# Tuning a nanobody against a YpoC-like protein

The surface that this nanobody covers is largely helical, with loops at its edges, and mixes greasy side chains with histidines and charged groups. It belongs to a YpoC-like domain-containing protein from Pontibacillus yanchengensis. Nothing here is measured in a laboratory: the structures and the effects on binding are all computed predictions.

Target sequence: MYSIDSIDTWKKERDYIASLYKSRQNQKASSCMEKHIIGFIQSLYQLNEREYRDDASIHKDIEGFQYKPMNTVDRLTFIDHSKQHYHAYIQLDELYESLEKQFAKAKVLKKKDQS

Starting nanobody (VHH, 124 residues): QVQLQESGGGLVQTGGSLRLSCKASGRTSDVKIYAWSRQAPGKQREFVASIFVFFGIAYYSGSVKGRFTVSRDNAKETVYLQMNDLKPEDSAVYYCAAIEIIGFGSSRTVEYYWGRGTQVTVSS

In silico complex, binder last:
Amino acid sequence: MYSIDSIDTWKKERDYIASLYKSRQNQKASSCMEKHIIGFIQSLYQLNEREYRDDASIHKDIEGFQYKPMNTVDRLTFIDHSKQHYHAYIQLDELYESLEKQFAKAKVLKKKDQS
Amino acid sequence: QVQLQESGGGLVQTGGSLRLSCKASGRTSDVKIYAWSRQAPGKQREFVASIFVFFGIAYYSGSVKGRFTVSRDNAKETVYLQMNDLKPEDSAVYYCAAIEIIGFGSSRTVEYYWGRGTQVTVSS
């Protein structure tokens, strides 16, 4: 699952996930959140034209990416560690919004380079 | 690695207040969370409060919520625990912890660094 497909999947599922936190089904919400955290990382790699590998290099790769939300590593670290709490949902939603803006920015800049 | 020095413990009366400090030194760039735990005689060490370095978001155990506040001074590399409305049940050795997180995904590592602790005694 890559790029805009991951963003669209988040948009379709985020209200359901919020309802899980509100009904105190935090473990179920946390499991759903893990899927979307992975989807976010995979899309970020695709945006930067890098092959995703689930290993220790993710931390350093993201630090070097040209197109990324501000403070991506710190924000993801908080979200991953705090999945049991609604605050993680809020931060992931903000991170996905920022990612969508990065895709729009990259699309414009790449078209200019092709001209 | 990370070294932690707690201070500010002591004897206080029920209903009183005390402020603990934890000075972090060494290689702190990968510390993502600071926490306070406590251990009373004959009991297991228990979580008191934590604070995320980046967001400043704090979490508390139920027994201290509303009475204790954790905070951090970024410039001084110091974490504080303000303890108000103290009760005899709060008597314990209080430990500061630094939680270092490196990487993400299946290769992520998490390391804990602990201070020596500072004694808090609340008299009836």
């Amino acid at each position: 699952m890559y790029s805009i497909d991951s963003i669209d999947t988040w948009k379709k599922e985020r209200d359901y996930i919020a309802s899980l936190y509100k009904s105190r089904q935090n473990q179920k919400a946390s499991s759903c959140m893990e899927k979307h955290i992975i989807g976010f990382i995979q899309s970020l790699y695709q945006l930067n034209e890098r092959e995703y590998r689930d290993d220790a290099s993710i931390h350093k790769d993201i630090e070097g990416f040209q197109y990324k939300p501000m403070n991506t590593v710190d924000r993801l670290t908080f979200i991953d560690h705090s999945k049991q709490h609604y605050h993680a949902y809020i931060q992931l939603d903000e991170l996905y919004e920022s990612l969508e803006k990065q895709f729009a920015k990259a699309k414009v800049l790449k078209k200019k380079d092709q001209s | 690695q990370v070294q932690l020095q707690e201070s500010g413990g002591g004897l206080v009366q029920t209903g009183g207040s005390l402020r603990l400090s934890c000075k972090a030194s060494g290689r702190t760039s990968d510390v993502k969370i600071y926490a306070w735990s406590r251990q009373a005689p004959g009991k297991q060490r228990e979580f008191v409060a934590s604070i995320f370095v980046f967001f400043g978001i704090a979490y508390y155990s139920g027994s201290v919520k509303g009475r204790f506040t954790v905070s951090r001074d970024n410039a001084k590399e110091t974490v504080y625990l303000q303890m108000n409305d103290l009760k005899p049940e709060d008597s314990a050795v209080y430990y500061c912890a630094a939680i270092e997180i490196i990487g993400f995904g299946s290769s992520r590592t998490v390391e804990y660094y602990w201070g020596r602790g500072t004694q808090v005694t609340v008299s009836s």

Numbering runs sequentially along each chain and follows no antibody scheme. At the outset, the binder's CDR1 and CDR2 loops cover the target from Asn71 to Gln91, while CDR3 also reaches across to the target's Ile41 and the stretch from Asp55 to His59. Every replacement is in the binder, and each mutant is built on the best design so far and compared with it.

## 1. F54Y/Y59F

Q: Does F54Y/Y59F help, hurt or leave predicted binding alone?

A: It hurts badly. In CDR2, Phe54 lies against the target's Asn71, Asp74 and Arg75, and Tyr59 against its His85. The mutant adds a hydroxyl to one ring and takes one from the other, and no reliable bound structure emerges. The starting contacts do not explain so large a loss, and neither replacement can be singled out.

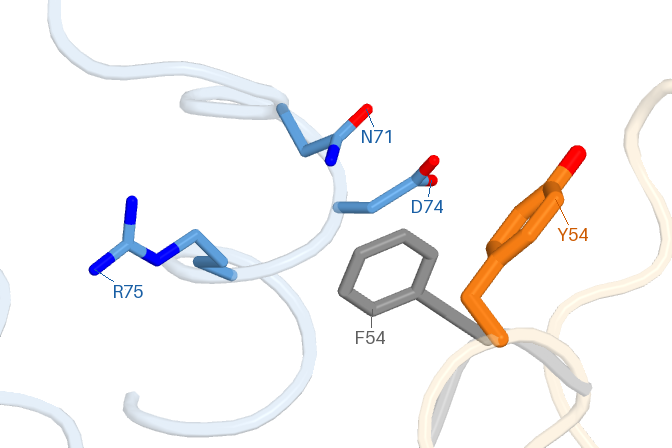
F54Y, laid onto the earlier design's pose beside target Asn71, Asp74 and Arg75, with the old side chain gray, the new one orange and the target's residues blue. In every panel, a dashed line is a polar contact in that particular model; a bond that most other predictions lack is treated as absent in the text.

## 2. F54K

Q: What happens to predicted binding in the F54K mutant?

A: It likely drops a long way, and the model cannot place the binder with confidence. Lysine might seem a natural partner for the target's Asp74, but Arg75 is next door and carries the same charge as lysine. A flexible, charged chain is probably a poor substitute for a flat ring resting across these residues.

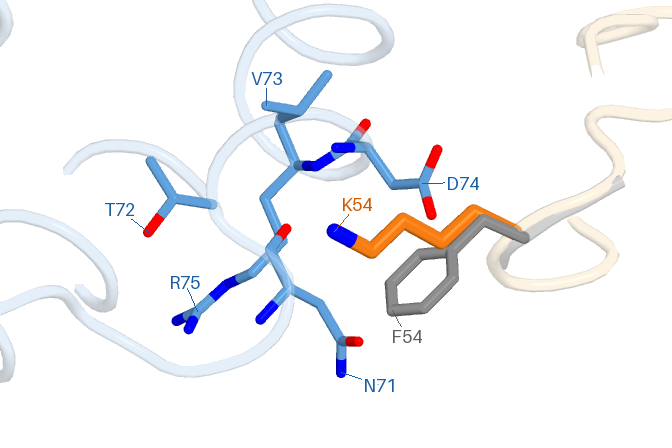
F54K, laid onto the earlier design's pose, with target Asn71 through Arg75.

## 3. F104A

Q: Is F104A predicted to improve on the best design so far?

A: No, it is a large step backward. Phe104 in CDR3 presses against the target's Ile41 and Ile58, and with alanine there the complex has no dependable pose. A lone methyl group presumably cannot reach far enough to bury this greasy surface.

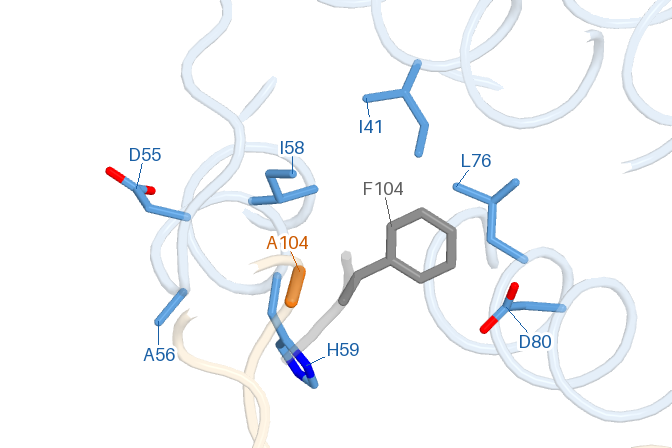
F104A, laid onto the earlier design's pose, near target Ile41, Ile58, His59 and Leu76.

## 4. I57L/R108Y

Q: If the best design so far acquires I57L/R108Y, which way does predicted binding move?

A: Downward, most likely. Ile57 in CDR2 touches the target's Phe78, and Arg108 in CDR3 forms a salt bridge with its Asp80. Leucine moves the branch point of the first side chain, and tyrosine removes the charge of the second. Losing the bridge is a plausible cause, but the pose is uncertain and both changes arrive together.

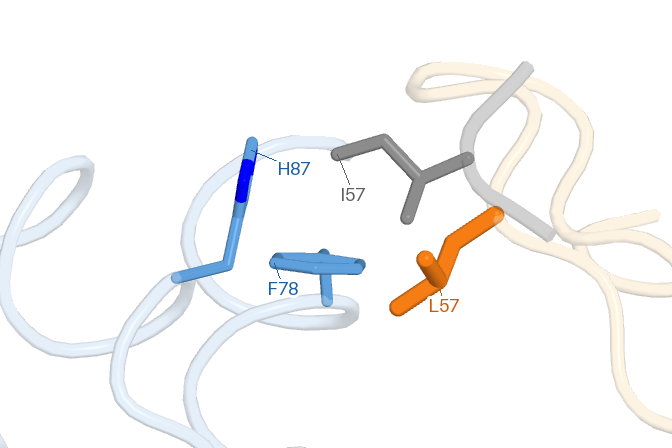
I57L beside target Phe78 and His87.

## 5. I102T/F104V

Q: How does I102T/F104V rate for predicted binding: helpful, harmful or neutral?

A: Very harmful, with no trustworthy pose. In CDR3, Ile102 only grazes the target's His59, while Phe104 covers its Ile41 and Ile58. Valine is greasy but short, so it may fall short as alanine seems to, although the polar threonine could share the blame.

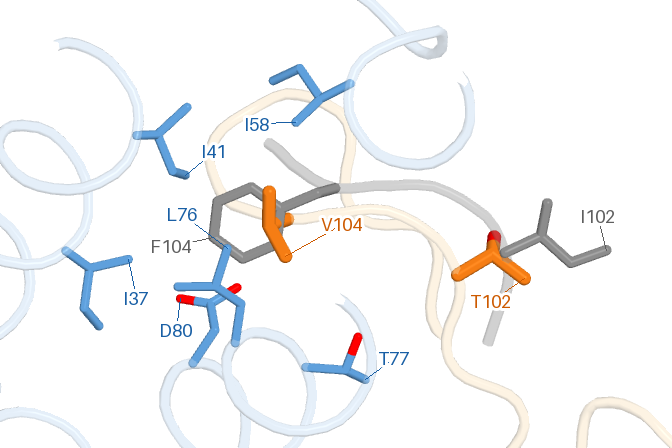
F104V and I102T, with target Ile37, Ile41, Ile58 and Leu76.

## 6. S107W

Q: What does S107W do to predicted binding?

A: It likely goes up. Ser107 in CDR3 sits on the target loop at Asp55 and Ala56, with a hydrogen bond to the Ala56 backbone. Tryptophan gives up that bond but still covers both residues and extends to Asp54, hydrogen-bonding to its side chain and backbone. A broad ring with an NH donor appears well suited to this acidic loop. S107W is carried forward.

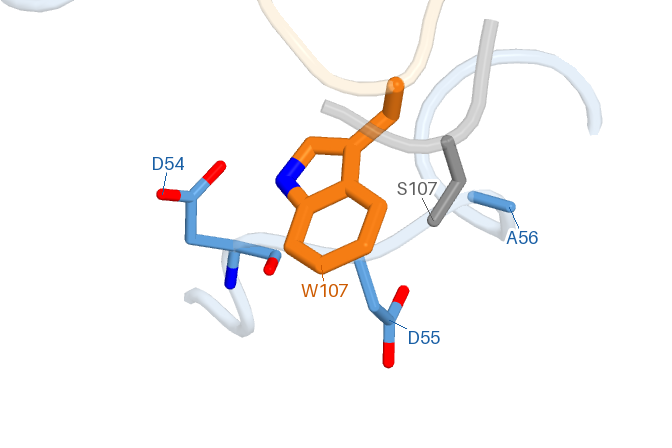
S107W against target Asp54, Asp55 and Ala56.

## 7. F52L/G105N

Q: Would you expect F52L/G105N to beat the best design so far?

A: No, it is predicted to be far worse. Phe52 in CDR2 rests on the target's Phe78 and His81, and Gly105 in CDR3 makes a backbone hydrogen bond to its Asp80. Leucine removes a ring from among aromatic neighbors, and asparagine adds a polar group near the target's Ile37 and Ile38. Either could be costly, and the mutant gives no settled structure to inspect.

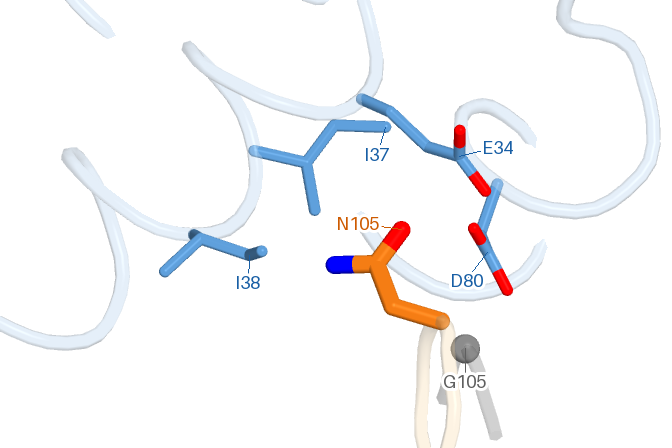
G105N near target Glu34, Ile37, Ile38 and Asp80.

## 8. F54R/W107S

Q: Suppose we introduce F54R/W107S. Where does predicted binding go?

A: Sharply downward, and the pose becomes unreliable. Returning to serine gives up the tryptophan's hold on the target's Asp54, while arginine puts a positive charge beside its Arg75. This mutant is simply the starting design plus F54R, and the start does have a defined pose. Arginine therefore seems to share lysine's difficulty at position 54.

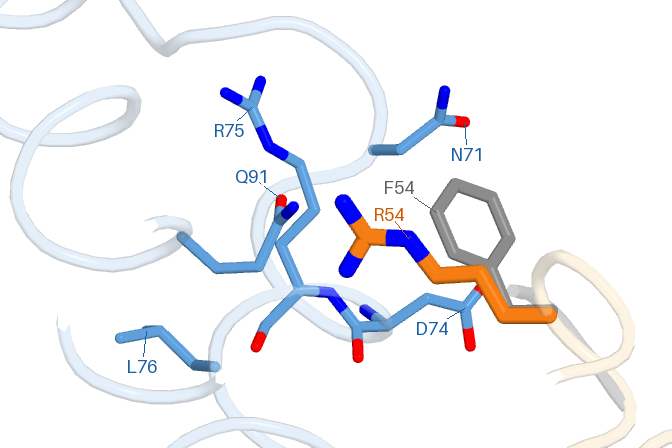
F54R, laid onto the earlier design's pose, near target Asn71, Asp74 and Arg75.

## 9. K32Q/F104V

Q: Is K32Q/F104V expected to help, hurt or make no difference?

A: It hurts greatly, leaving no convincing model of the complex. Lys32 in CDR1 forms a salt bridge with the target's Asp74 and touches Thr77, and neutral glutamine cannot supply that charge pairing. Phe104, in the best design so far, nestles among the target's Ile58, Val73, Leu76, Thr77 and Asp80. Both mutants carrying Val104 fare poorly, which casts suspicion on it, though neither tests it alone.

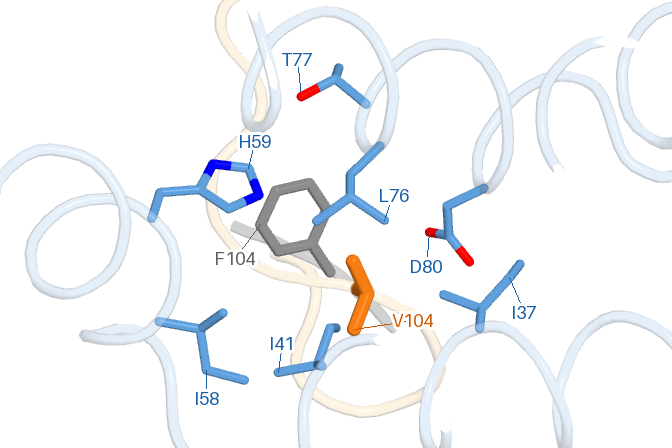
F104V among target Ile58, Leu76, Thr77 and Asp80.

## 10. F55Y/V110E

Q: What becomes of predicted binding with F55Y/V110E?

A: It likely rises. Tyr55 in CDR2 keeps the phenylalanine's contacts with the target's Arg75, Phe78 and Gln91, and adds a hydrogen bond to Gln91. In CDR3, Val110 has no lasting contact with the target, and its glutamate successor just brushes His81. The binder's Arg108 also gains a hydrogen bond to the target's Asp80 backbone. The credit cannot be divided, and both replacements are kept.

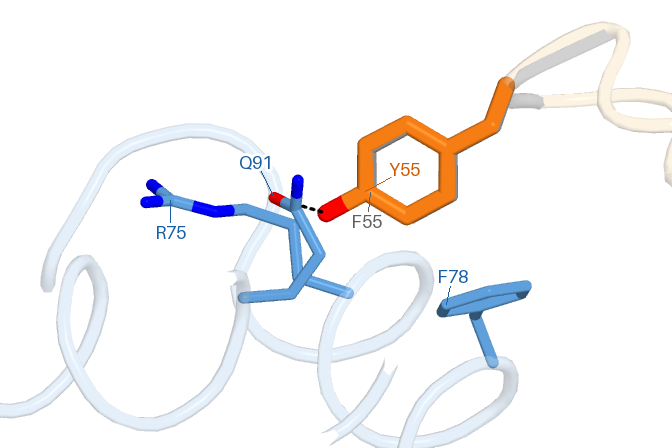
F55Y with target Arg75, Phe78 and Gln91.

## 11. Y59F/G105L

Q: Is Y59F/G105L a predicted improvement on the best design so far?

A: Yes, an improvement. Phe59 stays on the target's His85 and now meets Phe78 too. Leu105 preserves the glycine's backbone bond to Asp80 and adds a side chain that reaches the target's Glu34, Ile37 and Ile38, while the binder's Phe104 loses touch with Asp80. Covering two isoleucines with leucine is an appealing explanation, but the pair is only tested together. Both go forward.

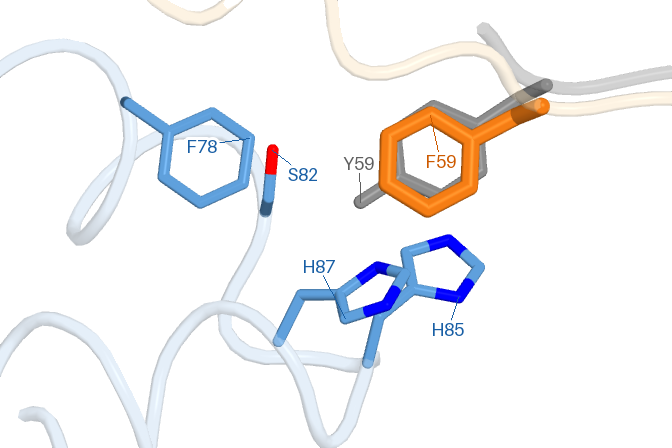
Y59F beside target Phe78, Ser82, His85 and His87.

## 12. F54Y

Q: If the best design so far now takes on F54Y, which direction does predicted binding move?

A: Probably nowhere. The ring still lies on the target's Asn71, Asp74 and Arg75 and gains a hydrogen bond to Asn71, and the binder's Gly103 picks up a backbone bond to the target's His59. Such bonds may merely replace ones to water, so Phe54 stays.

Notice that this mutant contains both replacements from mutant 1, this time without the collapse. The effect of a replacement evidently can depend on the rest of the binder.

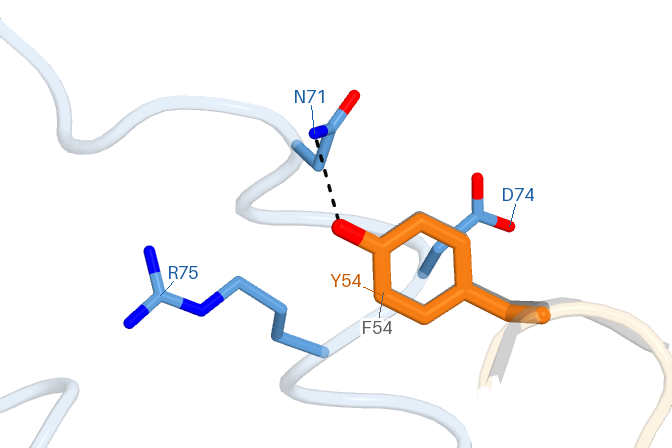
F54Y beside target Asn71, Asp74 and Arg75.

## 13. F52Y/Y55M

Q: Rate F52Y/Y55M for predicted binding: helps, hurts or neutral?

A: About neutral. Tyr52 keeps its place on the target's Phe78 and His81 and adds a hydrogen bond to His81, which the binder's Arg108 now touches as well. Met55 gives up the tyrosine's packing and hydrogen bond, retaining only a faint contact with the target's Gln91. A gain may offset a loss, or both may matter little. Neither replacement is kept.

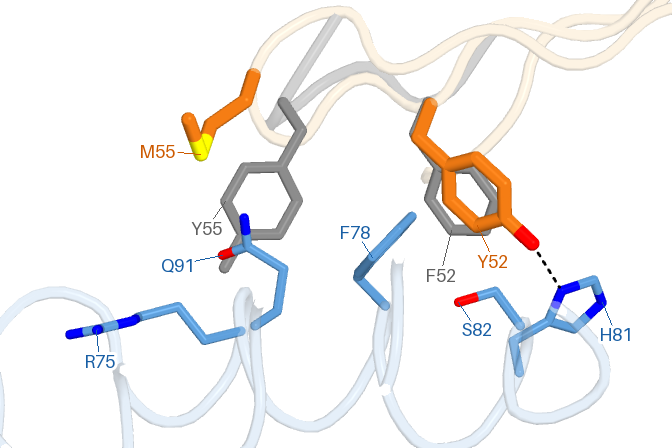
F52Y and Y55M, with target Arg75, Phe78, His81 and Gln91.

## 14. F54Q

Q: What happens to predicted binding in the F54Q mutant?

A: It likely goes down. Glutamine still touches the target's Asp74 and Arg75 but loses Asn71, and a new hydrogen bond from the binder's Tyr55 to Arg75 does not make up the difference. Since an uncharged replacement also falls short while tyrosine is tolerated here, the ring itself seems to matter.

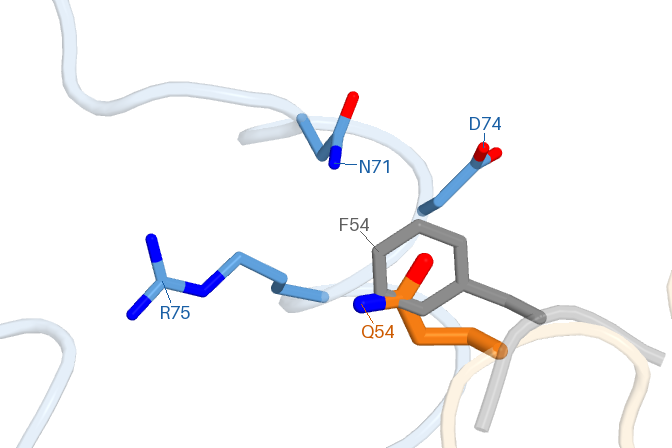
F54Q near target Asn71, Asp74 and Arg75.

## 15. E110G

Q: Does the prediction put E110G ahead of the best design so far?

A: No, far behind. Glu110 only skims the target's His81, and glycine makes no consistent contact, so the contacts do not account for the size of the loss. One possibility is that glycine's flexibility loosens CDR3.

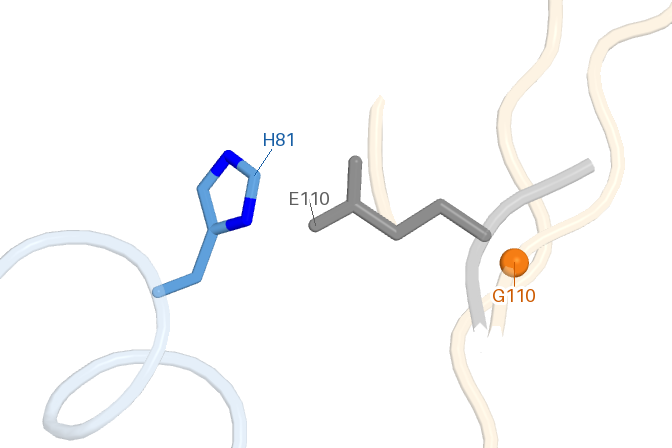
E110G near target His81.

## 16. F104L

Q: Imagine the best design so far with F104L. Which way does predicted binding move?

A: Upward, most likely. Phe104 contacts the target's Ile58, His59, Val73, Leu76 and Thr77. Leucine keeps only His59 and Leu76, but the neighboring binder residue Leu105 now reaches the target's Ile41. Leucine may be long enough to fill a space that alanine and valine cannot, yet compact enough to let the loop settle. F104L is kept.

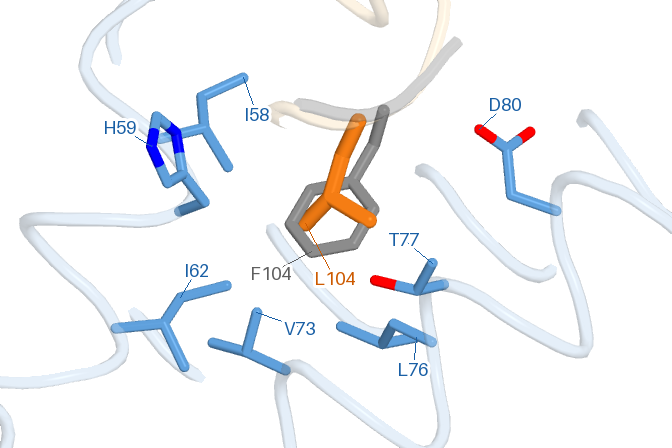
F104L among target Ile58, His59, Val73, Leu76 and Thr77.

## What this target asks of a binder

The best design overall is mutant 16, which differs from the start by F55Y/Y59F/F104L/G105L/S107W/V110E. It is predicted to bind far better than the start, and its interface is modelled with confidence.

Final sequence: QVQLQESGGGLVQTGGSLRLSCKASGRTSDVKIYAWSRQAPGKQREFVASIFVFYGIAFYSGSVKGRFTVSRDNAKETVYLQMNDLKPEDSAVYYCAAIEIIGLLSWRTEEYYWGRGTQVTVSS

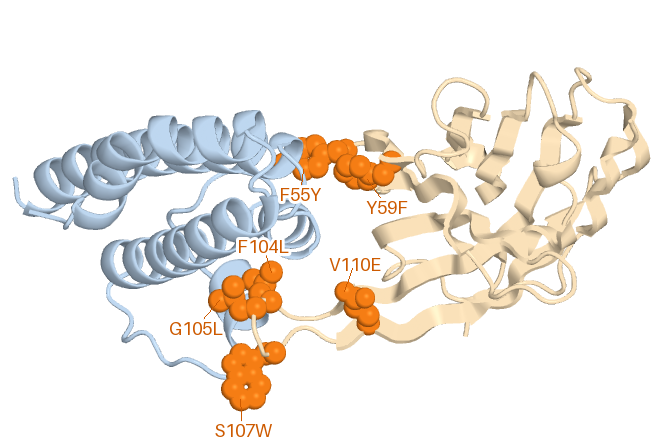
The whole final complex, with the target pale blue, the binder pale orange and the side chains that differ from the start shown as orange spheres.

In CDR2, the predictions favor an aromatic face. Binder position 54 needs a ring over the target's Asn71, Asp74 and Arg75. Phe52, Tyr55, Ile57 and Phe59 surround the target's Phe78, with Tyr55 also bonding to Gln91, although the evidence for these four comes from paired replacements.

In CDR3, they favor leucine at 104 against the target's His59 and Leu76, and tryptophan at 107 on its Asp54 to Ala56 loop, each supported by a single replacement. Leu105 on the target's isoleucines and Glu110 belong to favorable pairs. The salt bridges from binder Lys32 to target Asp74 and binder Arg108 to target Asp80 look worth keeping, though neither is tested alone.

The predictions argue against lysine, arginine or glutamine at binder position 54, short side chains at 104 and glycine at 110. They also caution against judging by contacts alone, since an extra hydrogen bond can bring no gain and a smaller side chain that touches less of the target can come out ahead.